Interviewer: The target is the cold shock-like protein CspD from Gammaproteobacteria, with this sequence: MHSGSVKWFNNAKGYGFIVCEEFNEDLFIHYSAIKVEGYKTLKAGQAVTFQVEPGKRGLHAIDITPVTTSQSDSPQQEEKGEVAQQKQTA

The starting binder is a nanobody, numbered sequentially along its chain: QVQLVESGGGLVQAGGSLTLSCVASGRTSSIATMGWFRQAPGKEREFVAAIIFELDHINYADSVKGRFTISRDDAKNTVYLQMNSLKPEETAVYYCAAKSGWGTYDRAEAYEYWGQGTQVTVSS

Structure prediction before any mutation:
């Protein structure tokens, strides 16, 4: 069981990364690995607990559980997670 | 086993534009992430931009957002950096880098392959 924080999460595409001091690399999140009913999104800075497995492109976080200290600690800031990306056509 | 070659550097006036290219060759199917870094004299190598191919994810350093654009041409194994509104402090050697993983795309020490660098000089 590891603890870390969400670096960013793209709600539209359902993936992102976790930063954890235990690892030399960011850990990949796929929305299907978020272990809560109905809570398939994460926000930058969200504290999480998780397990780690190796993946084709690096470490993956699985069994991802948000760490909730209170309801007020879940701000709606995810709309700003891709600052200055308006010039990019993906 | 992967070679990266940058081109497109040169001298440009402040406020001007340049497009850098990075051509990858060799075992390019193993490359998942490519990025641009730069190093000014006396400074550490600094993250500029990265693209994660399979996720179609692009990230920029805050200092270049809105002015620089990273893009790719998969058929040519080439990544581009379009630099607009250049400032004198952006004078540096610009490096293309590549790695097989997705994580830590904004840290130079995570990259496995590096080009030789191309000099960009922005005159005031």
């Amino acid at each position: 069981m590891h603890s870390g924080s969400v670096k960013w999460f793209n709600n539209a595409k359902g993936y992102g990364f976790i930063v954890c001091e235990e690892f030399n690399e960011d850990l990949f999140i796929h929305y299907s690995a978020i272990k809560v009913e109905g809570y398939k999104t994460l926000k930058a800075g969200q504290a999480v607990t998780f397990q780690v497995e190796p993946g084709k492109r690096g470490l993956h976080a699985i069994d991802i559980t948000p760490v909730t200290t209170s309801q007020s600690d879940s701000p709606q800031q995810e709309e700003k997670g891709e600052v200055a990306q308006q010039k990019q056509t993906a | 086993q992967v070679q990266l070659v940058e081109s497109g550097g040169g001298l440009v006036q402040a406020g001007g534009s340049l497009t850098l290219s990075c051509v990858a060759s060799g075992r390019t199917s193993s490359i998942a992430t490519m990025g641009w870094f730069r190093q000014a004299p006396g400074k550490e190598r600094e993250f500029v931009a990265a693209i994660i191919f399979e996720l179609d994810h692009i990230n920029y350093a805050d200092s270049v957002k809105g002015r620089f654009t990273i893009s790719r041409d998969d058929a040519k194994n080439t990544v581009y950096l379009q630099m607009n509104s250049l400032k004198p402090e952006e004078t540096a050697v610009y490096y293309c880098a590549a790695k097989s993983g997705w994580g830590t795309y904004d840290r130079a020490e995570a990259y496995e392959y590096w080009g030789q660098g191309t000099q960009v000089t922005v005159s005031s």

Designer: All the structures and changes in binding discussed here are computed predictions, not measurements.

Interviewer: The first design makes the swap S100Q in the binder's CDR3 loop, where the serine's backbone hydrogen-bonds to target R57. What happens to binding?

Designer: It likely stays put, so the starting design remains the running best. Glutamine makes the same backbone hydrogen bond to target R57. Because that bond uses the main chain, the choice of side chain probably matters little.

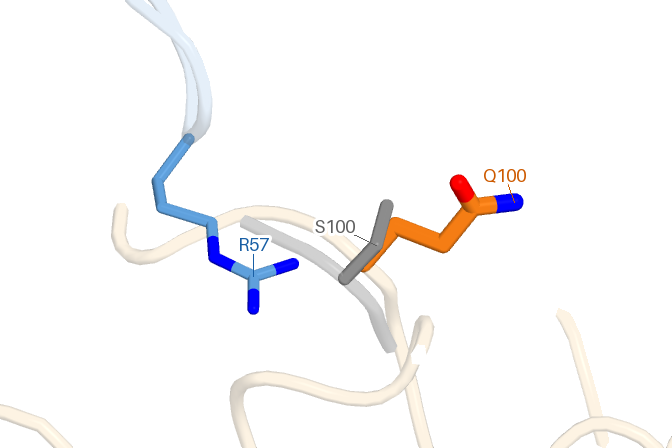
S100Q beside target R57, with the old side chain in gray, the new one in orange and the target in blue. In every panel, a dashed line is a polar contact in that particular model; the text follows the consensus of the predictions, so the two can differ.

Interviewer: In CDR2, binder E54 forms a salt bridge with target R57. What happens to affinity when E54T is introduced?

Designer: Predicted affinity falls, and E54 stays. The variant cannot be placed reliably on the target, so its contacts are unknown. A reasonable inference is that short, neutral threonine cannot replace the negative charge that pairs with the arginine.

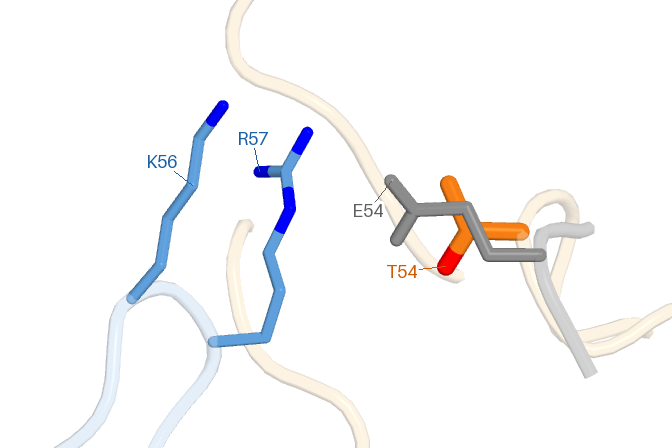
E54T with target K56 and R57.

Interviewer: Binder I31, in CDR1, only grazes target R57. What verdict would you give I31V?

Designer: Neutral: predicted binding is flat, and the swap is not kept. The binder shifts its position, but valine still just brushes target R57. Trimming a carbon from such a peripheral side chain seems to cost little.

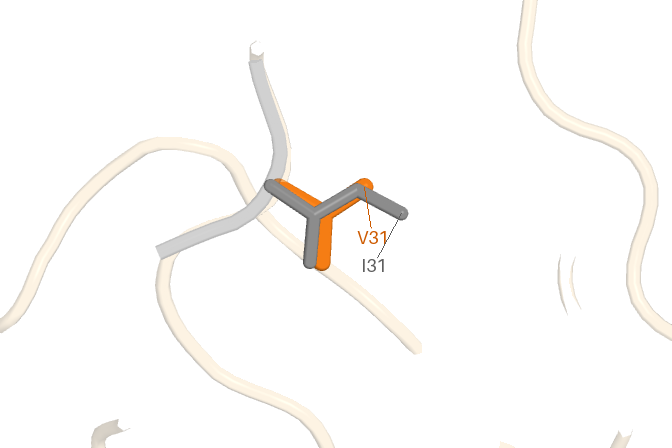
I31V, with no target residue near enough to be drawn.

Interviewer: Binder G101, in CDR3, also makes only faint contact with target R57. How does the G101H design bind compared with the running best?

Designer: It is predicted to bind more tightly and becomes the running best. The pose shifts, and the histidine hydrogen-bonds to target E25 while resting against E25, R57 and G58. Its ring probably helps by supplying both packing surface and a polar partner for the glutamate, where glycine has no side chain to offer.

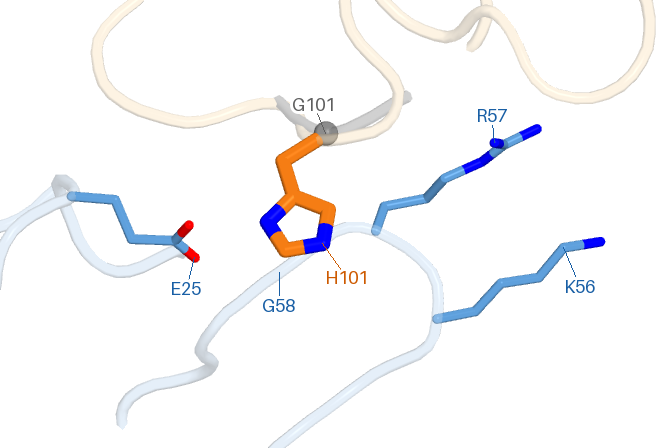
G101H with target E25, K56, R57 and G58.

Interviewer: With G101H carried forward, what happens to binding with H57M? This binder histidine sits in CDR2, against target W8.

Designer: It likely goes up, and H57M joins the running best. Methionine keeps the contact with target W8 and also reaches Y15, while binder Y105 gains contact with target F17. A flexible, nonpolar side chain plausibly fits this aromatic patch better than a rigid, polar ring.

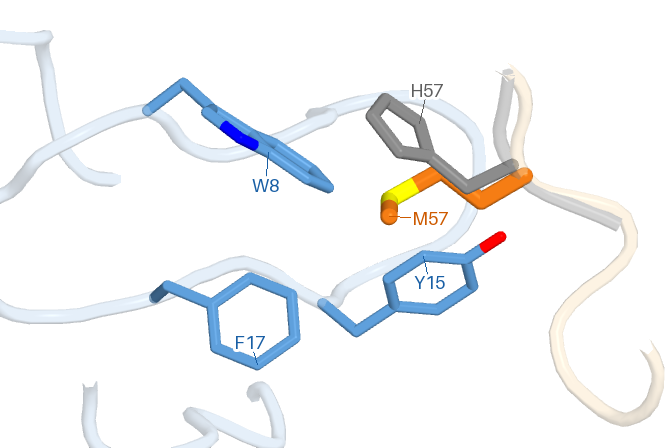
H57M with target W8, Y15 and F17.

Interviewer: Back in CDR1, the backbone of binder S30 hydrogen-bonds to target R57. What does S30N do to affinity?

Designer: Computed affinity holds steady, and S30 stays. Asparagine only skims target R57, without that bond, and binder D56 loses a backbone hydrogen bond to target K13. The unchanged outcome suggests that these bonds contribute little, or that something offsets their loss.

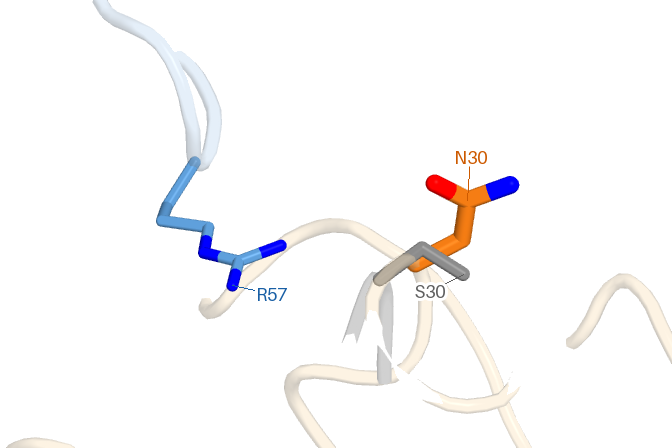
S30N with target R57.

Interviewer: E54W puts tryptophan in place of the binder's CDR2 glutamate, the salt-bridge partner of target R57. What is your verdict?

Designer: Strongly unfavourable: predicted binding drops a long way, and the swap is discarded. No dependable pose emerges. Like threonine, tryptophan removes the negative charge, which is probably the shared problem. Its bulk may also be hard to accommodate.

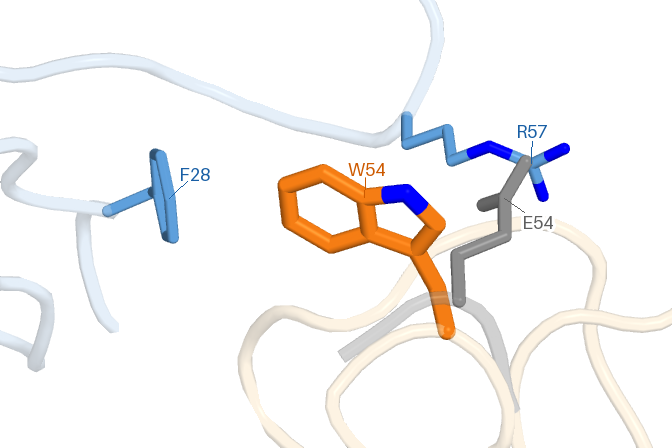
E54W with target F28 and R57.

Interviewer: Binder A32, in CDR1, lies against target R57. How does the A32M design compare with the running best?

Designer: It is expected to bind far more weakly, so A32 stays. The modelled placement is too uncertain to read contacts from. My inference is that alanine's methyl group fits a tight space beside the arginine, where methionine would crowd a residue that several parts of the binder hold.

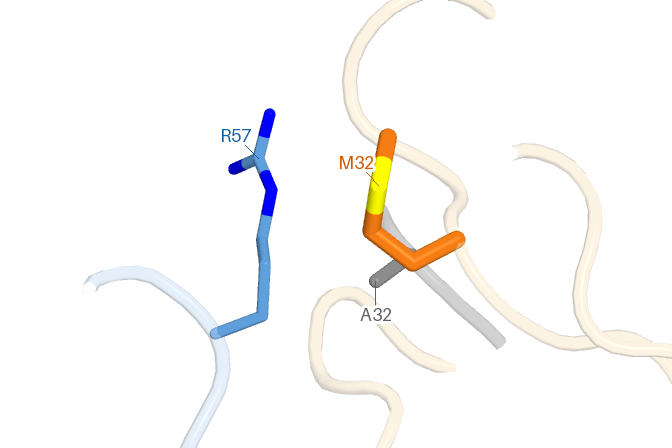
A32M with target R57.

Interviewer: S100Q now comes up on the binder carrying G101H and H57M, where this CDR3 serine lightly touches target K56 and R57. What happens to binding here?

Designer: It likely stays where it is, and the running best is unchanged. Glutamine makes a backbone hydrogen bond to target R57, with no evident benefit. In both backgrounds, the position seems to accept either of these polar residues.

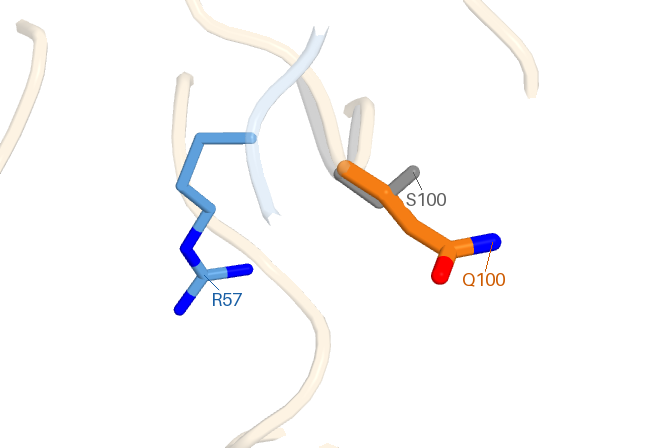
S100Q in the G101H and H57M background, with target R57.

Interviewer: Binder G103, in CDR3, has only glancing contact with target F17 and D26. What happens to affinity when G103P is introduced?

Designer: Predicted affinity holds steady, and the swap is not carried forward. Proline presses against target F17, E25 and D26, but neighbouring binder T104 loses its backbone hydrogen bond to target D26. The added packing and the lost bond may roughly cancel.

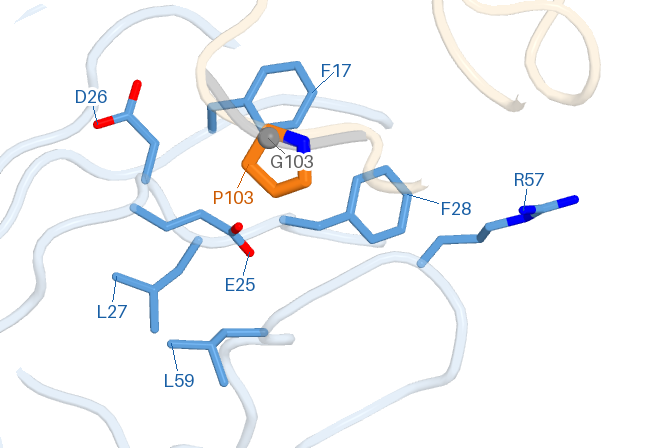
G103P, with the old binder laid onto the new pose, among target residues including F17, E25 and D26.

Interviewer: What verdict would you give G103A, which adds a methyl group to that same glycine at the edge of target F17 and D26?

Designer: Very unfavourable: computed binding goes down sharply, so G103 stays. Alanine sits against target F17 and D26, and binder T104 again loses its backbone bond to target D26. Proline loses that bond without a net penalty, so the loss alone cannot explain this drop. The two residues may shape the loop differently, but the contacts don't settle it.

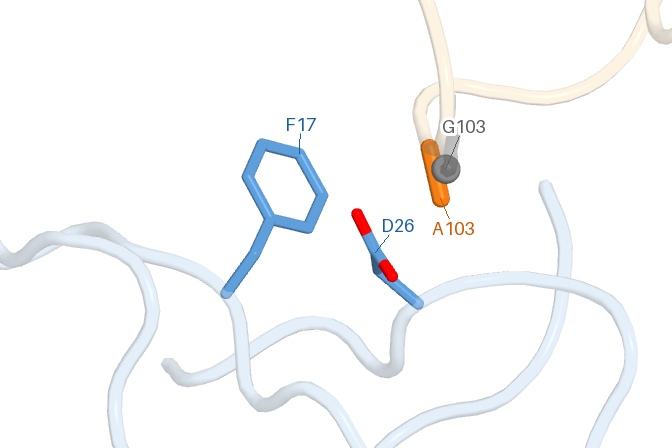
G103A with target F17 and D26.

Interviewer: Binder Y105, in CDR3, hydrogen-bonds to target W8 and leans on both W8 and F17. How does the Y105F design bind relative to the running best?

Designer: It is predicted to bind more weakly, and tyrosine is retained. The pose shifts, and phenylalanine still meets target W8 but loses the hydrogen bond and the contact with F17. Since the swap removes only a hydroxyl, that group probably helps hold the ring in place among the target's aromatics.

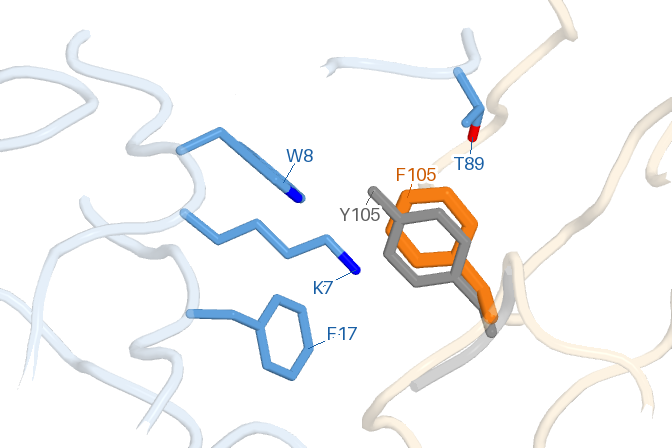
Y105F with target residues including K7, W8 and F17.

Interviewer: Binder T104, also in CDR3, hydrogen-bonds through its backbone to target D26, and bonds to that residue's backbone as well. What happens to affinity with T104A?

Designer: Modelled affinity stays level, leaving the running best as it is. Alanine keeps the bond from its own backbone, loses the one to the backbone of target D26, and settles against target E25. That new contact may make up for the missing hydroxyl.

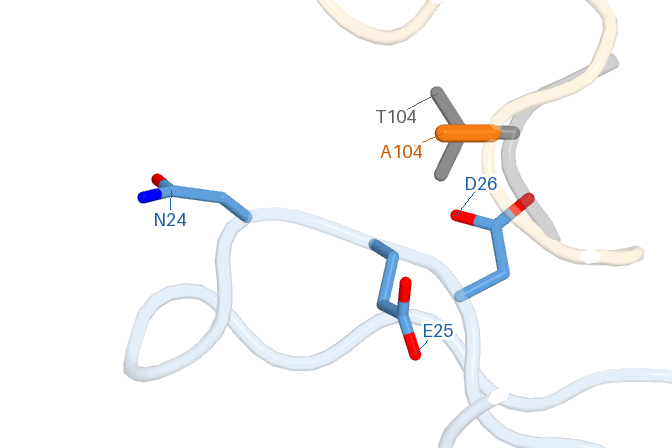
T104A with target N24, E25 and D26.

Interviewer: In the running best, CDR3 residue H101 hydrogen-bonds to target E25 and rests on target R57 and G58. What happens to binding in the H101S design?

Designer: It likely goes down, so H101 stays. Serine hardly reaches target R57 and G58 and makes no bond to E25. With glycine and serine both trailing histidine, this position appears to need enough size to span the gap, which a small polar group lacks.

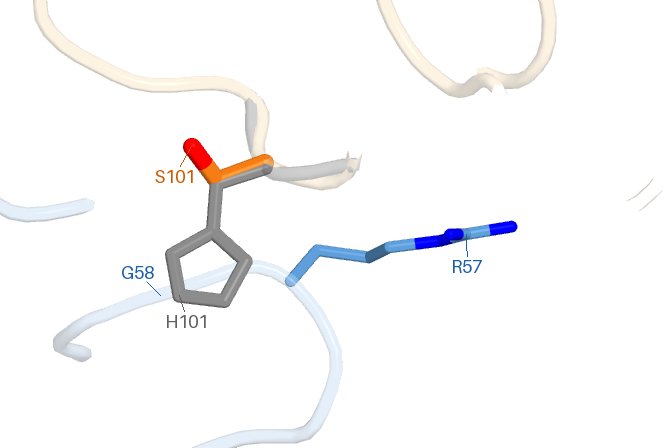
H101S, with the old binder laid onto the new pose, beside target R57 and G58.

Interviewer: T104S returns to the binder's CDR3 threonine and its hydrogen bonds with target D26. What is the verdict?

Designer: Favourable: predicted binding goes up, and this design becomes the running best. Serine bonds to the backbone of target D26 and nestles against E25, although the bond from its own backbone is gone. Alanine and serine both lack threonine's branch and both gain the E25 contact, but only serine keeps a hydroxyl. That combination may be the advantage.

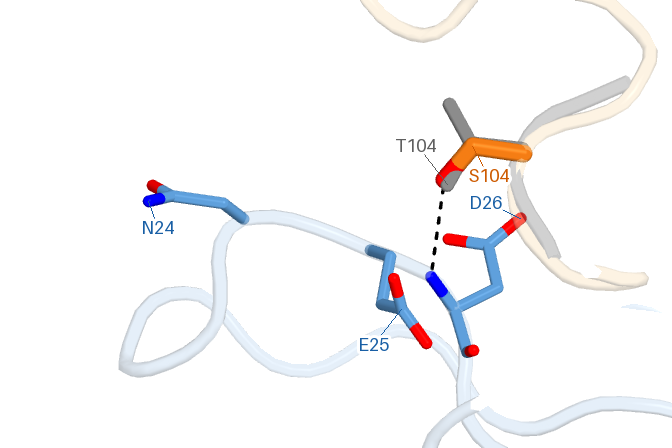
T104S with target N24, E25 and D26.

Interviewer: With T104S in place, G103Q replaces the binder's CDR3 glycine, which still only brushes target F17 and D26. How does this design compare?

Designer: It is expected to bind more weakly than the running best, and glycine stays. Glutamine spreads across target F17, E25, D26, L27 and G58 and hydrogen-bonds to the backbone of L59. Those added contacts don't explain the decline, though fitting a long polar side chain here might strain the loop.

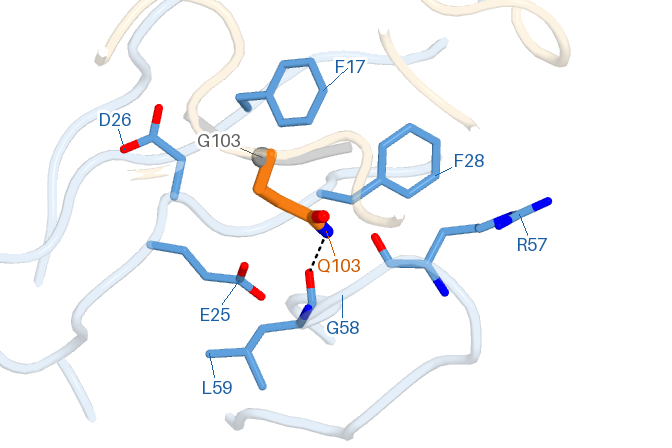
G103Q among target residues including F17, E25, D26, G58 and L59.

Interviewer: Which design is best overall?

Designer: The one carrying H57M, G101H and T104S. It is predicted to bind far better than the starting nanobody, with moderate confidence in the modelled interface. Its sequence is: QVQLVESGGGLVQAGGSLTLSCVASGRTSSIATMGWFRQAPGKEREFVAAIIFELDMINYADSVKGRFTISRDDAKNTVYLQMNSLKPEETAVYYCAAKSHWGSYDRAEAYEYWGQGTQVTVSS

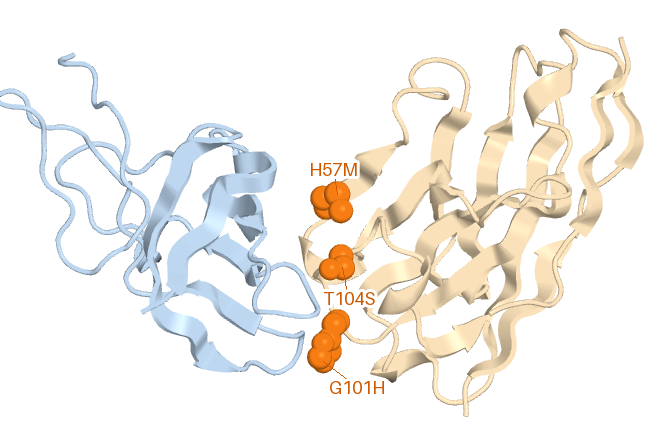
The whole final complex, with the target in pale blue, the binder in pale orange and the side chains changed by H57M, G101H and T104S as orange spheres.

Interviewer: What does this target want from a binder?

Designer: The predictions favour nonpolar and aromatic side chains over the target's strand residues W8, Y15, F17 and F28. Binder M57 does better there than histidine, and Y105 benefits from its hydroxyl. Binder I52, L55 and W102 also cover that face, and D106 pairs with target K7, although no swap tests them.

Around the target's loop residue R57, they favour a negatively charged glutamate at binder position 54 and a small alanine at 32. Near target E25 and D26, they favour histidine at binder position 101, large enough to pack and hydrogen-bond, and serine at 104, with its unbranched hydroxyl side chain. The swaps at binder positions 30, 31 and 100 make little difference.

They argue against removing the charge at binder position 54, adding bulk at 32, shrinking 101 or dropping the hydroxyl at 105. Position 103 is best left as glycine: proline is tolerated, but alanine and glutamine weaken predicted binding even though they touch more of the target.